The starting design is a 63-residue minibinder set against the invasion associated locus B (IalB) protein from Rhodobacterales.

Target sequence: MKHLVIGLVWVALSGNWAEAQVSEWGTSGDWHVRIDAAVGNGCYIEKDFESGIRLAFGYLPDLEGGFISAFSADWLERPLDETGNVKFFTSEEKFAGEVEMMVRDGMPGGRAFFNNPAFALEIAKRRSLRVLGPEGGEFEVDLTGSARAIAEMERCQAAQG

Starting design: GKRYYLAYNGDLDKMTEKRAENMIEFAKEFIEEAEDEENKKYLKAQLQKLEETLERKRRERRQ

Computed backbone of the complex, before any changes:
């Protein structure tokens, strides 16, 4: 027999849907502003640092909150849906809380959820951020340009209706 | 002085006893360190929600 078209059609449709979930709104300096359709068209800023860390801040409209996320190909993959502890430090604030462990674009990492998205955005606007993640992992990043990127992200979110 | 905040998933029905206990410990630590009254009020409100959640989860486990 010869024909097994069903498998090919499924693969093609799945690939197209996956690529349509995140779209580019624009850029501000080294920061991207993107839209995640999977969470209710949440706009967020994102930057890839030379260290290999991909850091993002933004809205999760379907969850009525905000987030900070960090991913790196250099980190160990943990069981999905496992929750870890995280602390964030700025010159003005100290945060402690939970991080949901996940893999995004093939990179291990996690996402911290904030019931009040303003908390994540205030962190995003600082000059620097130090993060103490699960298993004692620590990194510090320079957030230069982030306040301007957040302003653009707010215009993005307002356009989503 | 610095301001103190907690980050956790707002869906308290999915929170486990262990996660609630960890967040309660963070909340209590921050209440002792915070100097600003509005910040303390926020932290105490979070602590109350977490303690109520922990009590509910413990009661459900015993049934």
């Amino acid at each position: 027999m010869k024909h097994l078209v069903i498998g090919l059609v499924w693969v093609a449709l799945s690939g197209n849907w996956a690529e349509a979930q995140v779209s580019e709104w624009g850029t501000s300096g080294d920061w991207h502003v993107r839209i995640d359709a999977a969470v209710g068209n949440g706009c967020y800023i994102e930057k890839d640092f030379e260290s290999g860390i991909r850091l993002a801040f933004g809205y999760l409209p379907d969850l009525e909150g905000g987030f900070i996320s960090a991913f790196s190909a250099d980190w160990l993959e943990r069981p999905l849906d496992e929750t870890g502890n995280v602390k964030f430090f700025t010159s003005e604030e100290k945060f402690a809380g939970e991080v949901e462990m996940m893999v995004r674009d093939g990179m291990p990492g996690g996402r911290a959820f904030f019931n009040n998205p303003a908390f994540a955005l205030e962190i995003a606007k600082r000059r620097s951020l130090r993060v103490l993640g699960p298993e004692g992992g620590e990194f510090e990043v320079d957030l230069t340009g982030s306040a301007r990127a957040i302003a653009e992200m707010e215009r993005c979110q307002a356009a989503q209706g | 002085g610095k301001r103190y905040y907690l980050a956790y998933n707002g869906d308290l029905d999915k929170m486990t006893e262990k996660r609630a206990e960890n967040m309660i410990e963070f909340a209590k630590e921050f209440i002792e360190e915070a100097e600003d009254e509005e910040n303390k009020k926020y932290l105490k409100a979070q602590l109350q929600k977490l303690e109520e959640t922990l009590e509910r989860k413990r009661r459900e486990r015993r049934q």

Every structure and binding outcome here comes from computation, not from experiment.

The binder's first strand pairs with an edge strand of the target, with Arg3, Tyr5 and Ala7 making backbone hydrogen bonds along target Glu92 to Glu98. Binder Tyr5, Ala7 and Tyr42 meet a patch of target phenylalanines. The binder's first helix lays Met23, Phe26 and Phe30 over the target strand, between salt bridges from Arg19 to target Glu98 and from Glu29 to target Lys94. Each variant edits the binder and is compared with the parent sequence, the best design up to that point.

With Tyr4→Leu and Phe30→Trp, the predicted association deteriorates sharply. Both original rings rest on target Lys94, and Phe30 also covers Phe95 and Ala96. The variant has no reliable pose. Losing one ring or enlarging the other could disturb this packing, but the two effects cannot be separated.

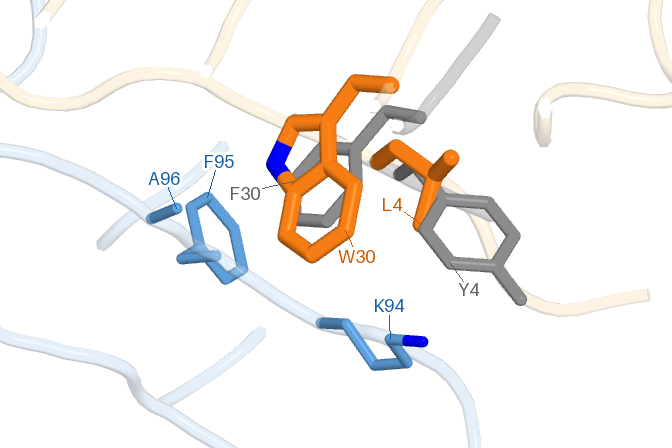
Phe30→Trp and Tyr4→Leu beside target Lys94, Phe95 and Ala96, with old side chains in gray, new ones in orange and target residues in blue. In every panel, a dashed line is a polar contact in that particular model; a bond that most other predictions lack is treated as absent in the text.

For Arg19→Gln, the model indicates greatly impaired binding. Arginine lies against target Thr83 and Glu98 and pairs its charge with the latter. Glutamine offers only a hydrogen bond to Thr83, and contacts shift elsewhere, with binder Met23 leaving Glu98. A neutral amide is apparently a poor substitute for the salt bridge.

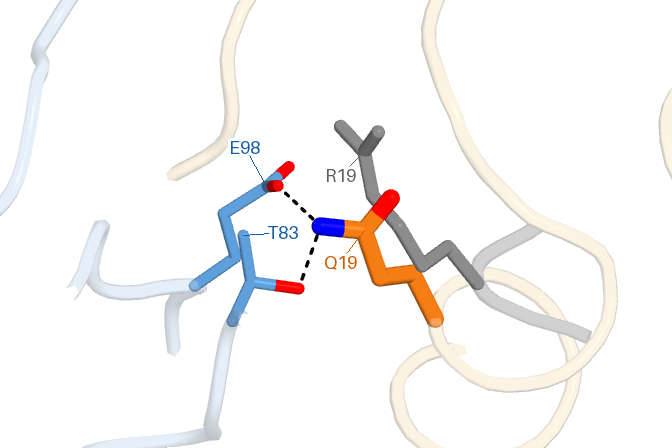
Arg19→Gln with target Thr83 and Glu98.

The pairing of Arg3→Leu with Tyr42→Lys is predicted to be very unfavorable for binding. In the parent sequence, Arg3 bonds through its backbone to target Glu92 and Lys94, while Tyr42 leans on target Phe119. No dependable placement emerges once a charge near acidic residues and an aromatic contact are both removed. Either loss could be responsible.

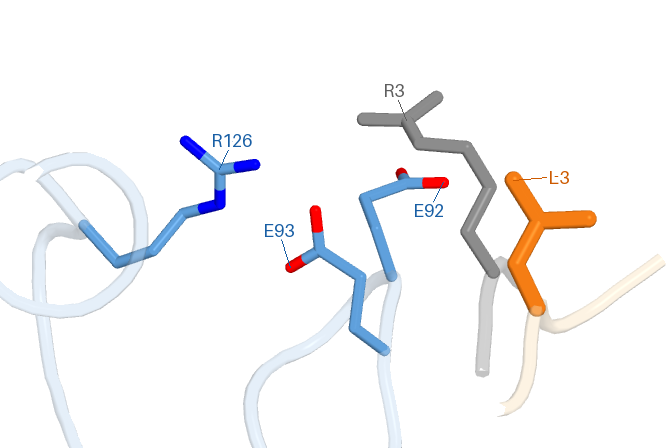
Arg3→Leu near target Glu92, Glu93 and Arg126.

Per the model, Lys2→Gln with Tyr5→Met probably lowers affinity a great deal. Lys2 touches target Glu92 and bonds to the backbone of Thr90, and Tyr5 spans target Glu93, Phe95 and Phe119. The variant gives up both a positive charge and a broad ring, and its position on the target is uncertain.

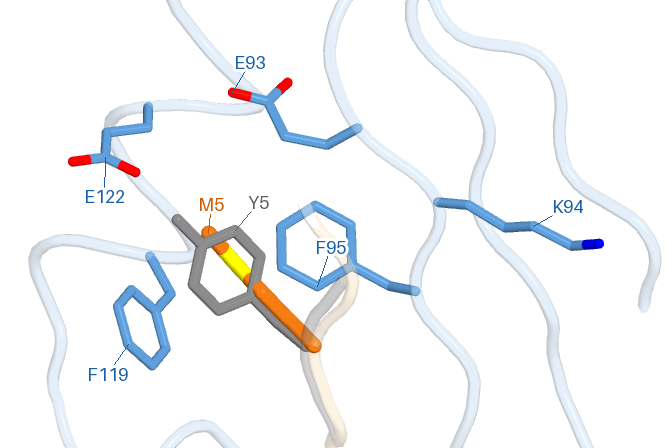
Tyr5→Met among target Glu93, Phe95, Phe119 and Glu122.

The Met15→Tyr variant shows a large predicted loss of affinity. This loop methionine only grazes target Glu98. Tyrosine settles against it, but binder Tyr8 and Met23 both lose their hold on that same glutamate. The new ring may be displacing contacts more useful than its own.

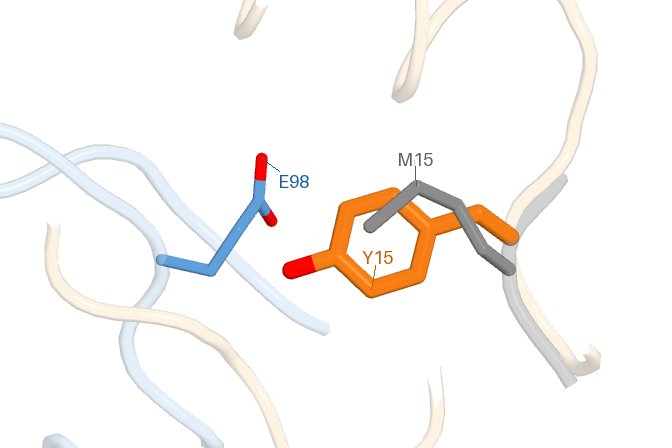
Met15→Tyr next to target Glu98.

One would expect the variant with Tyr5→Ala and Phe30→Tyr to bind far more weakly than the parent sequence. Alanine cannot reach across target Phe95 and Phe119 as Tyr5 does, and the hydroxyl added at position 30 brings a polar group to a ring packed over Lys94 to Ala96. Both are plausible costs, though the lack of a trustworthy pose leaves the cause open.

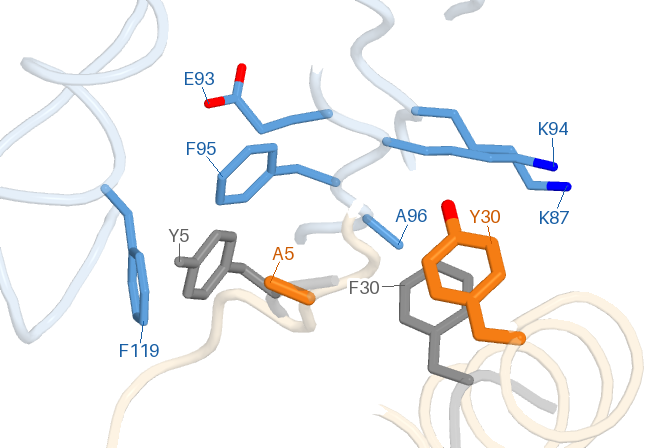
Tyr5→Ala and Phe30→Tyr around target Lys94, Phe95, Ala96 and Phe119.

With Arg3→Glu, the modelled association becomes much worse. The backbone bonds from Arg3 to target Glu92 and Lys94 need no particular side chain, yet the variant finds no convincing pose. The edit puts a negative charge near target Glu92 and Glu93, so repulsion is a reasonable inference.

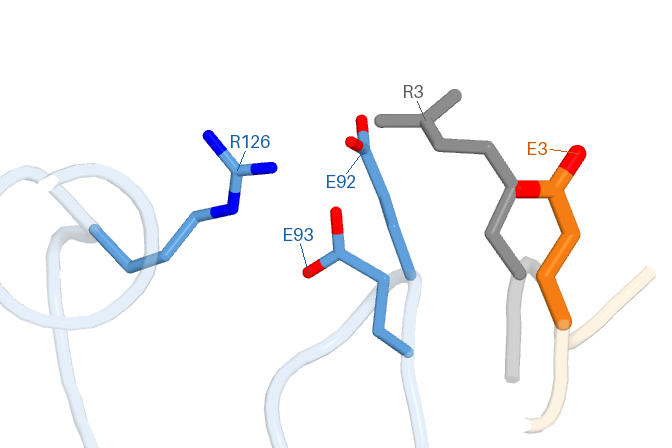
Arg3→Glu near target Glu92, Glu93 and Arg126.

The model reports heavily impaired binding for Tyr4→Asp with Ala7→Tyr. Aspartate adds a salt bridge and a hydrogen bond to the contact with target Lys94. Tyr7 reaches past target Phe114 to Phe119 and bonds to Asn115 and Asn116. However, position 7 loses its backbone bond to Glu98, and binder Arg3 loses its bonds to Glu92 and Lys94. The new contacts seem to come at the price of strand pairing, though neither edit can be singled out.

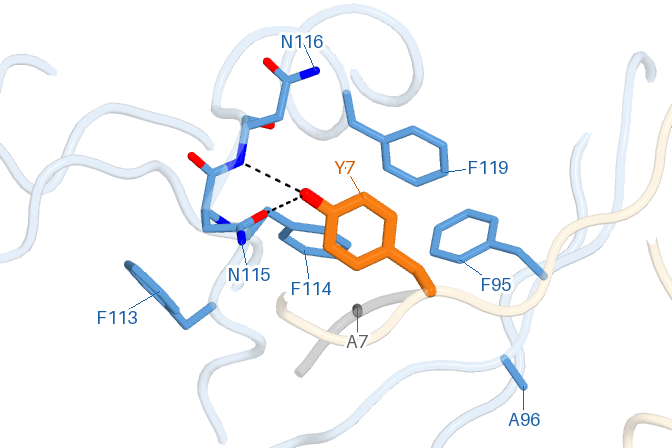
Ala7→Tyr among target Phe114, Asn115, Asn116 and Phe119.

Leu6→Trp is computed to be strongly unfavorable for binding. Leu6 sits in the pairing strand but only brushes target Ala96, and the tryptophan variant cannot be placed reliably. That slight contact does not explain the result, although a bulky ring might upset the binder's own packing.

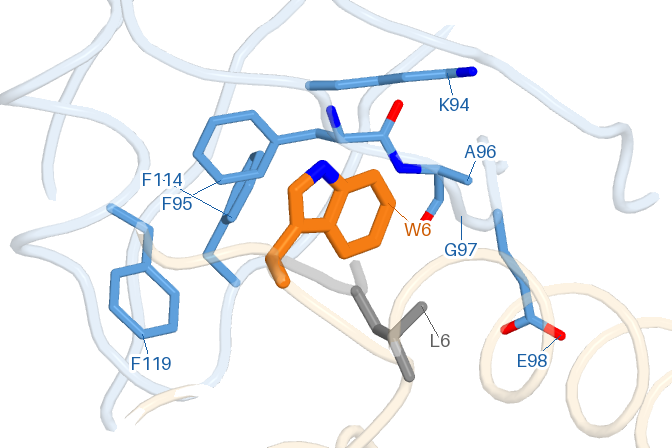
Leu6→Trp, laid onto the earlier design's pose, beside target Lys94 to Glu98.

According to the model, Phe26→Leu probably cuts affinity severely. Phe26 covers target Asn85, Ala96 and Gly97, where the small alanine and glycine leave a shallow surface suited to a flat ring. Branched leucine may cover it less well, and no settled pose results.

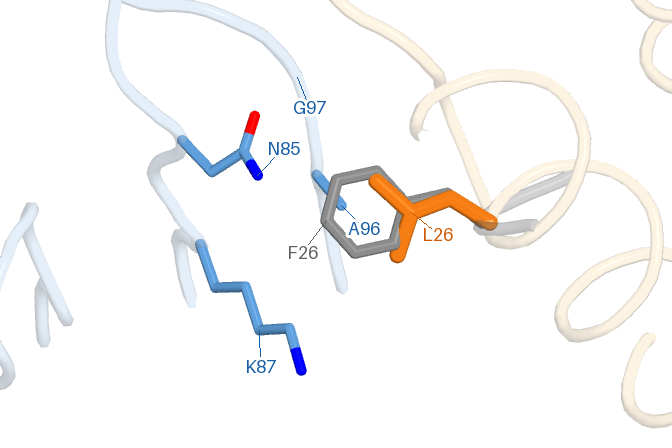
Phe26→Leu over target Asn85, Lys87, Ala96 and Gly97.

Leu6→Ile with Tyr42→Glu gives a steep predicted drop in affinity. The first edit moves a branch closer to the backbone in a residue that hardly meets target Ala96. The second replaces a ring on target Phe119 with a charge. The binder's placement becomes uncertain, and either edit could be the cause.

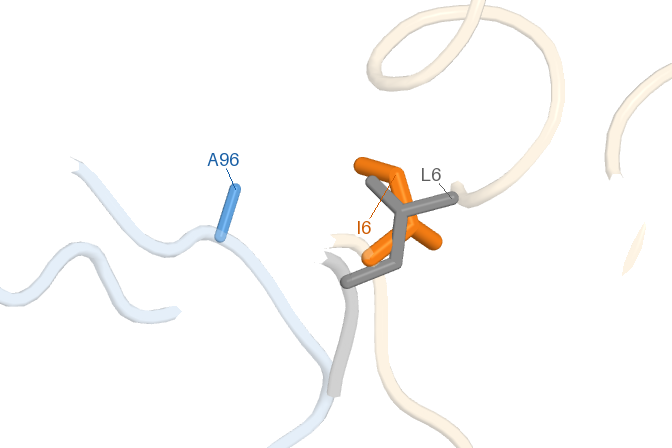
Leu6→Ile beside target Ala96.

The variant with Arg3→Lys and Ala7→Leu would be expected to bind more tightly than the parent sequence. Lys3 keeps the positive charge and the backbone bonds to target Glu92 and Lys94. Whereas Ala7 packs only against target Phe114, Leu7 also reaches Phe88, Phe95 and Ala96 while staying paired to the strand. Binder Asn22 gains a hydrogen bond to target Asn85, although Tyr8 loses its backbone bond to target Phe113 and Tyr42 leaves Phe119. Better filling of the hydrophobic pocket is a plausible reason for the gain, but the edits are not tested separately. Both carry forward into the new parent sequence.

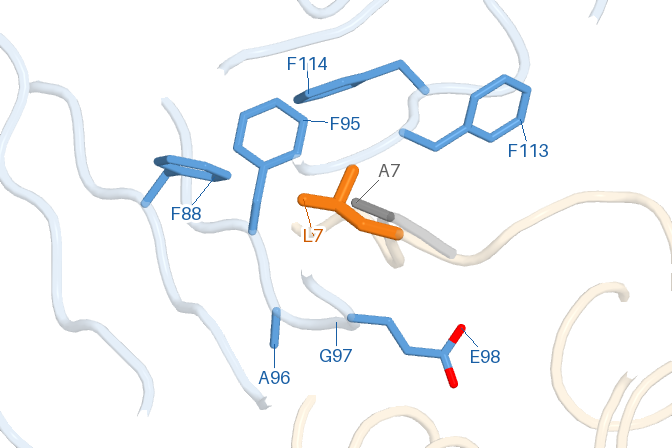
Ala7→Leu among target Phe88, Phe95, Ala96 and Phe114.

With Asn9→Leu and Phe26→Gln, the predicted association weakens markedly. Position 9 moves from target Phe113 to Glu98. Gln26 touches only target Ala96, giving up Asn85 and Gly97, and the bond from binder Asn22 to Asn85 disappears. Reduced coverage by the helix could explain this, but the loop edit may contribute too.

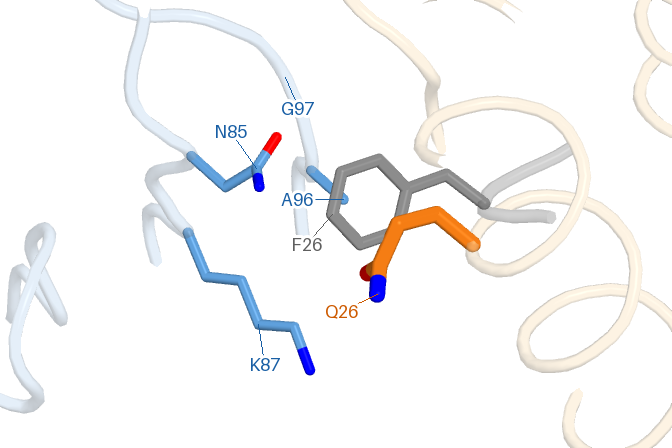
Phe26→Gln over target Asn85, Lys87, Ala96 and Gly97.

For Glu29→Ile, the model points to much poorer binding. In the current parent sequence, Glu29 forms its salt bridge with target Lys87. Isoleucine makes no lasting contact with the target, which suggests that this lysine-lined edge prefers an acidic partner to a hydrophobic one.

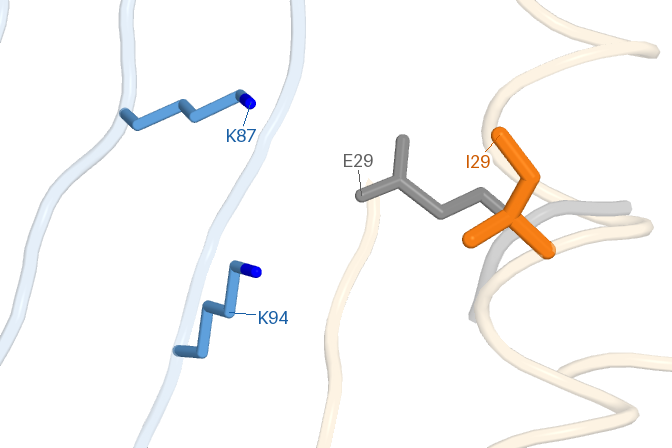
Glu29→Ile near target Lys87 and Lys94.

The predicted effect of Arg19→Pro is highly unfavorable. Proline scarcely reaches target Thr83 and Glu98, so both the packing and the salt bridge of arginine go. It may also distort the helix, but the missing charge pair is a loss it shares with the glutamine variant.

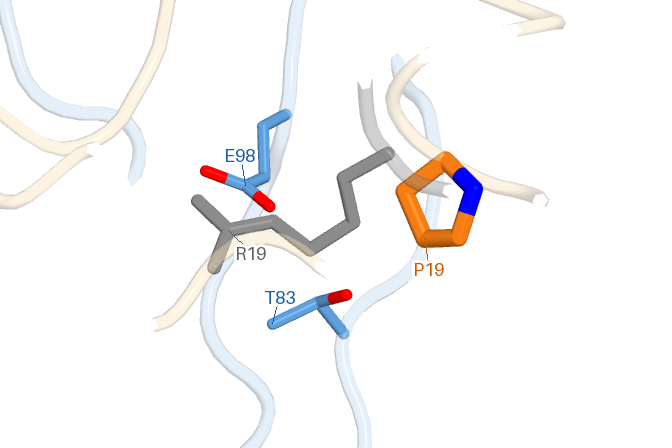
Arg19→Pro with target Thr83 and Glu98.

Per the model, Tyr5→Met on its own probably reduces affinity substantially. Methionine retains the backbone bonds and still touches target Phe95 and Phe119, but no longer meets Glu93. Binder Leu7 also loses its backbone bond to target Glu98, and Asn22 its bond to Asn85. The broad tyrosine ring may help seat the whole strand.

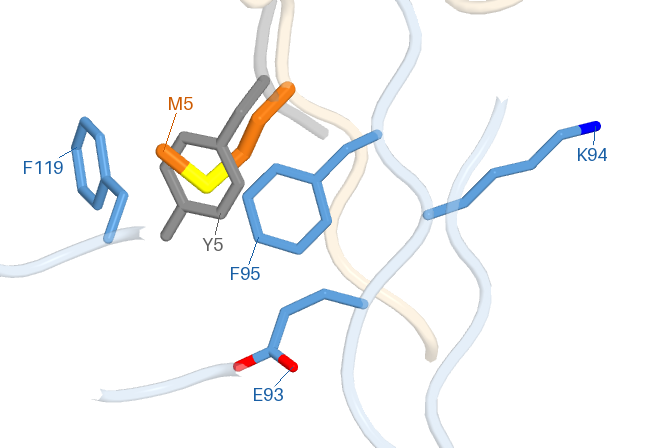
Tyr5→Met among target Glu93, Lys94, Phe95 and Phe119.

The Leu7→Ile variant brings a predicted gain in affinity. Isoleucine meets the same target residues, Phe88, Phe95, Ala96 and Phe114, and keeps the backbone bonds to Ala96 and Glu98, so the contacts alone do not explain the difference. Its β-branched side chain generally favors strands and may also fit the pocket more snugly. This variant becomes the parent sequence.

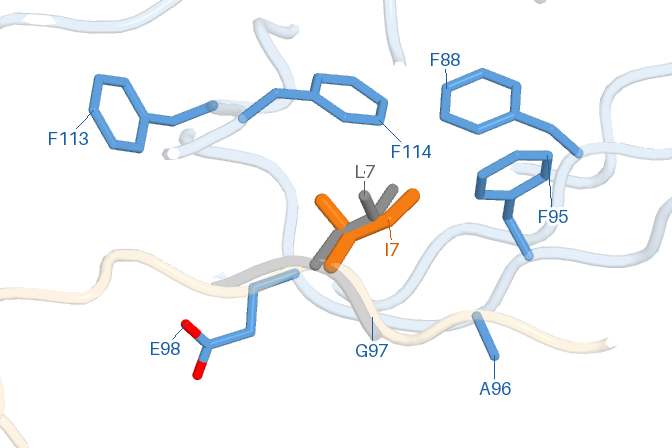
Leu7→Ile among target Phe88, Phe95, Ala96 and Phe114.

One would expect the Phe26→Met variant to bind much more weakly than the parent sequence. Methionine still touches target Asn85, Ala96 and Gly97, and binder Glu29 regains a salt bridge with target Lys87, so no lost contact accounts for the result. Taken with the leucine and glutamine variants, it suggests that a rigid, flat ring matters here.

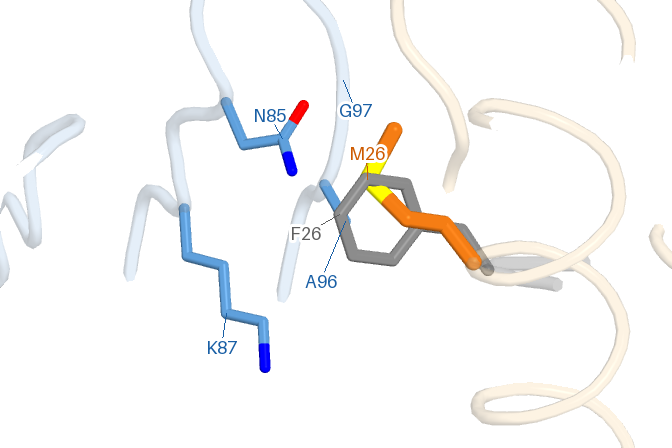
Phe26→Met over target Asn85, Lys87, Ala96 and Gly97.

The best design overall carries Arg3→Lys and Ala7→Ile, the latter reached by way of leucine. It is predicted to bind far better than the starting design, and its modelled interface is well defined.

Final design: GKKYYLIYNGDLDKMTEKRAENMIEFAKEFIEEAEDEENKKYLKAQLQKLEETLERKRRERRQ

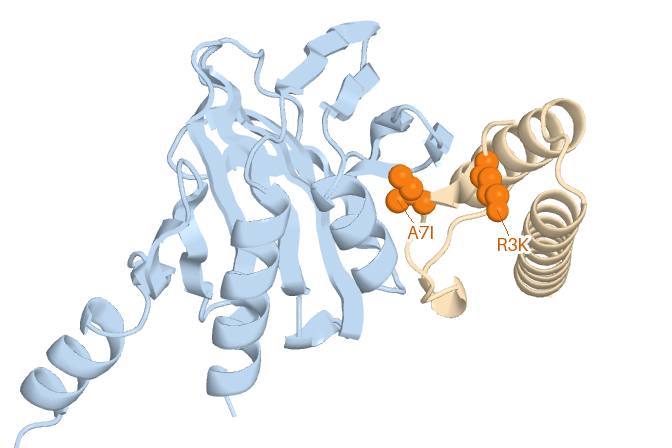
The whole final complex, with the target in pale blue, the binder in pale orange and side chains that differ from the start as orange spheres.

For this target, the predictions favor a binder strand that stays paired along target Glu92 to Glu98 through positions 3, 5 and 7. Position 7 does best with a medium-sized aliphatic side chain, isoleucine ahead of leucine, reaching target Phe88, Phe95 and Phe114. Position 5 favors tyrosine across target Glu93, Phe95 and Phe119, and position 3 appears to need a positive charge near the target's glutamates.

On the helix, the predictions favor phenylalanine at position 26 over target Ala96 and Gly97, arginine at 19 for target Glu98, and glutamate at 29 near the target's lysines, although in the final model binder Glu33 supplies the salt bridge to Lys94. Tyr4 and Phe30 also pack on target Lys94 and seem worth keeping, but they are only ever edited alongside other positions.

The predictions argue against an acid at position 3, non-aromatic replacements at 5 or 26, and bulky rings at the lightly engaged positions 6 and 15. They also disfavor new contacts that come at the expense of strand pairing or of the existing hold on target Glu98.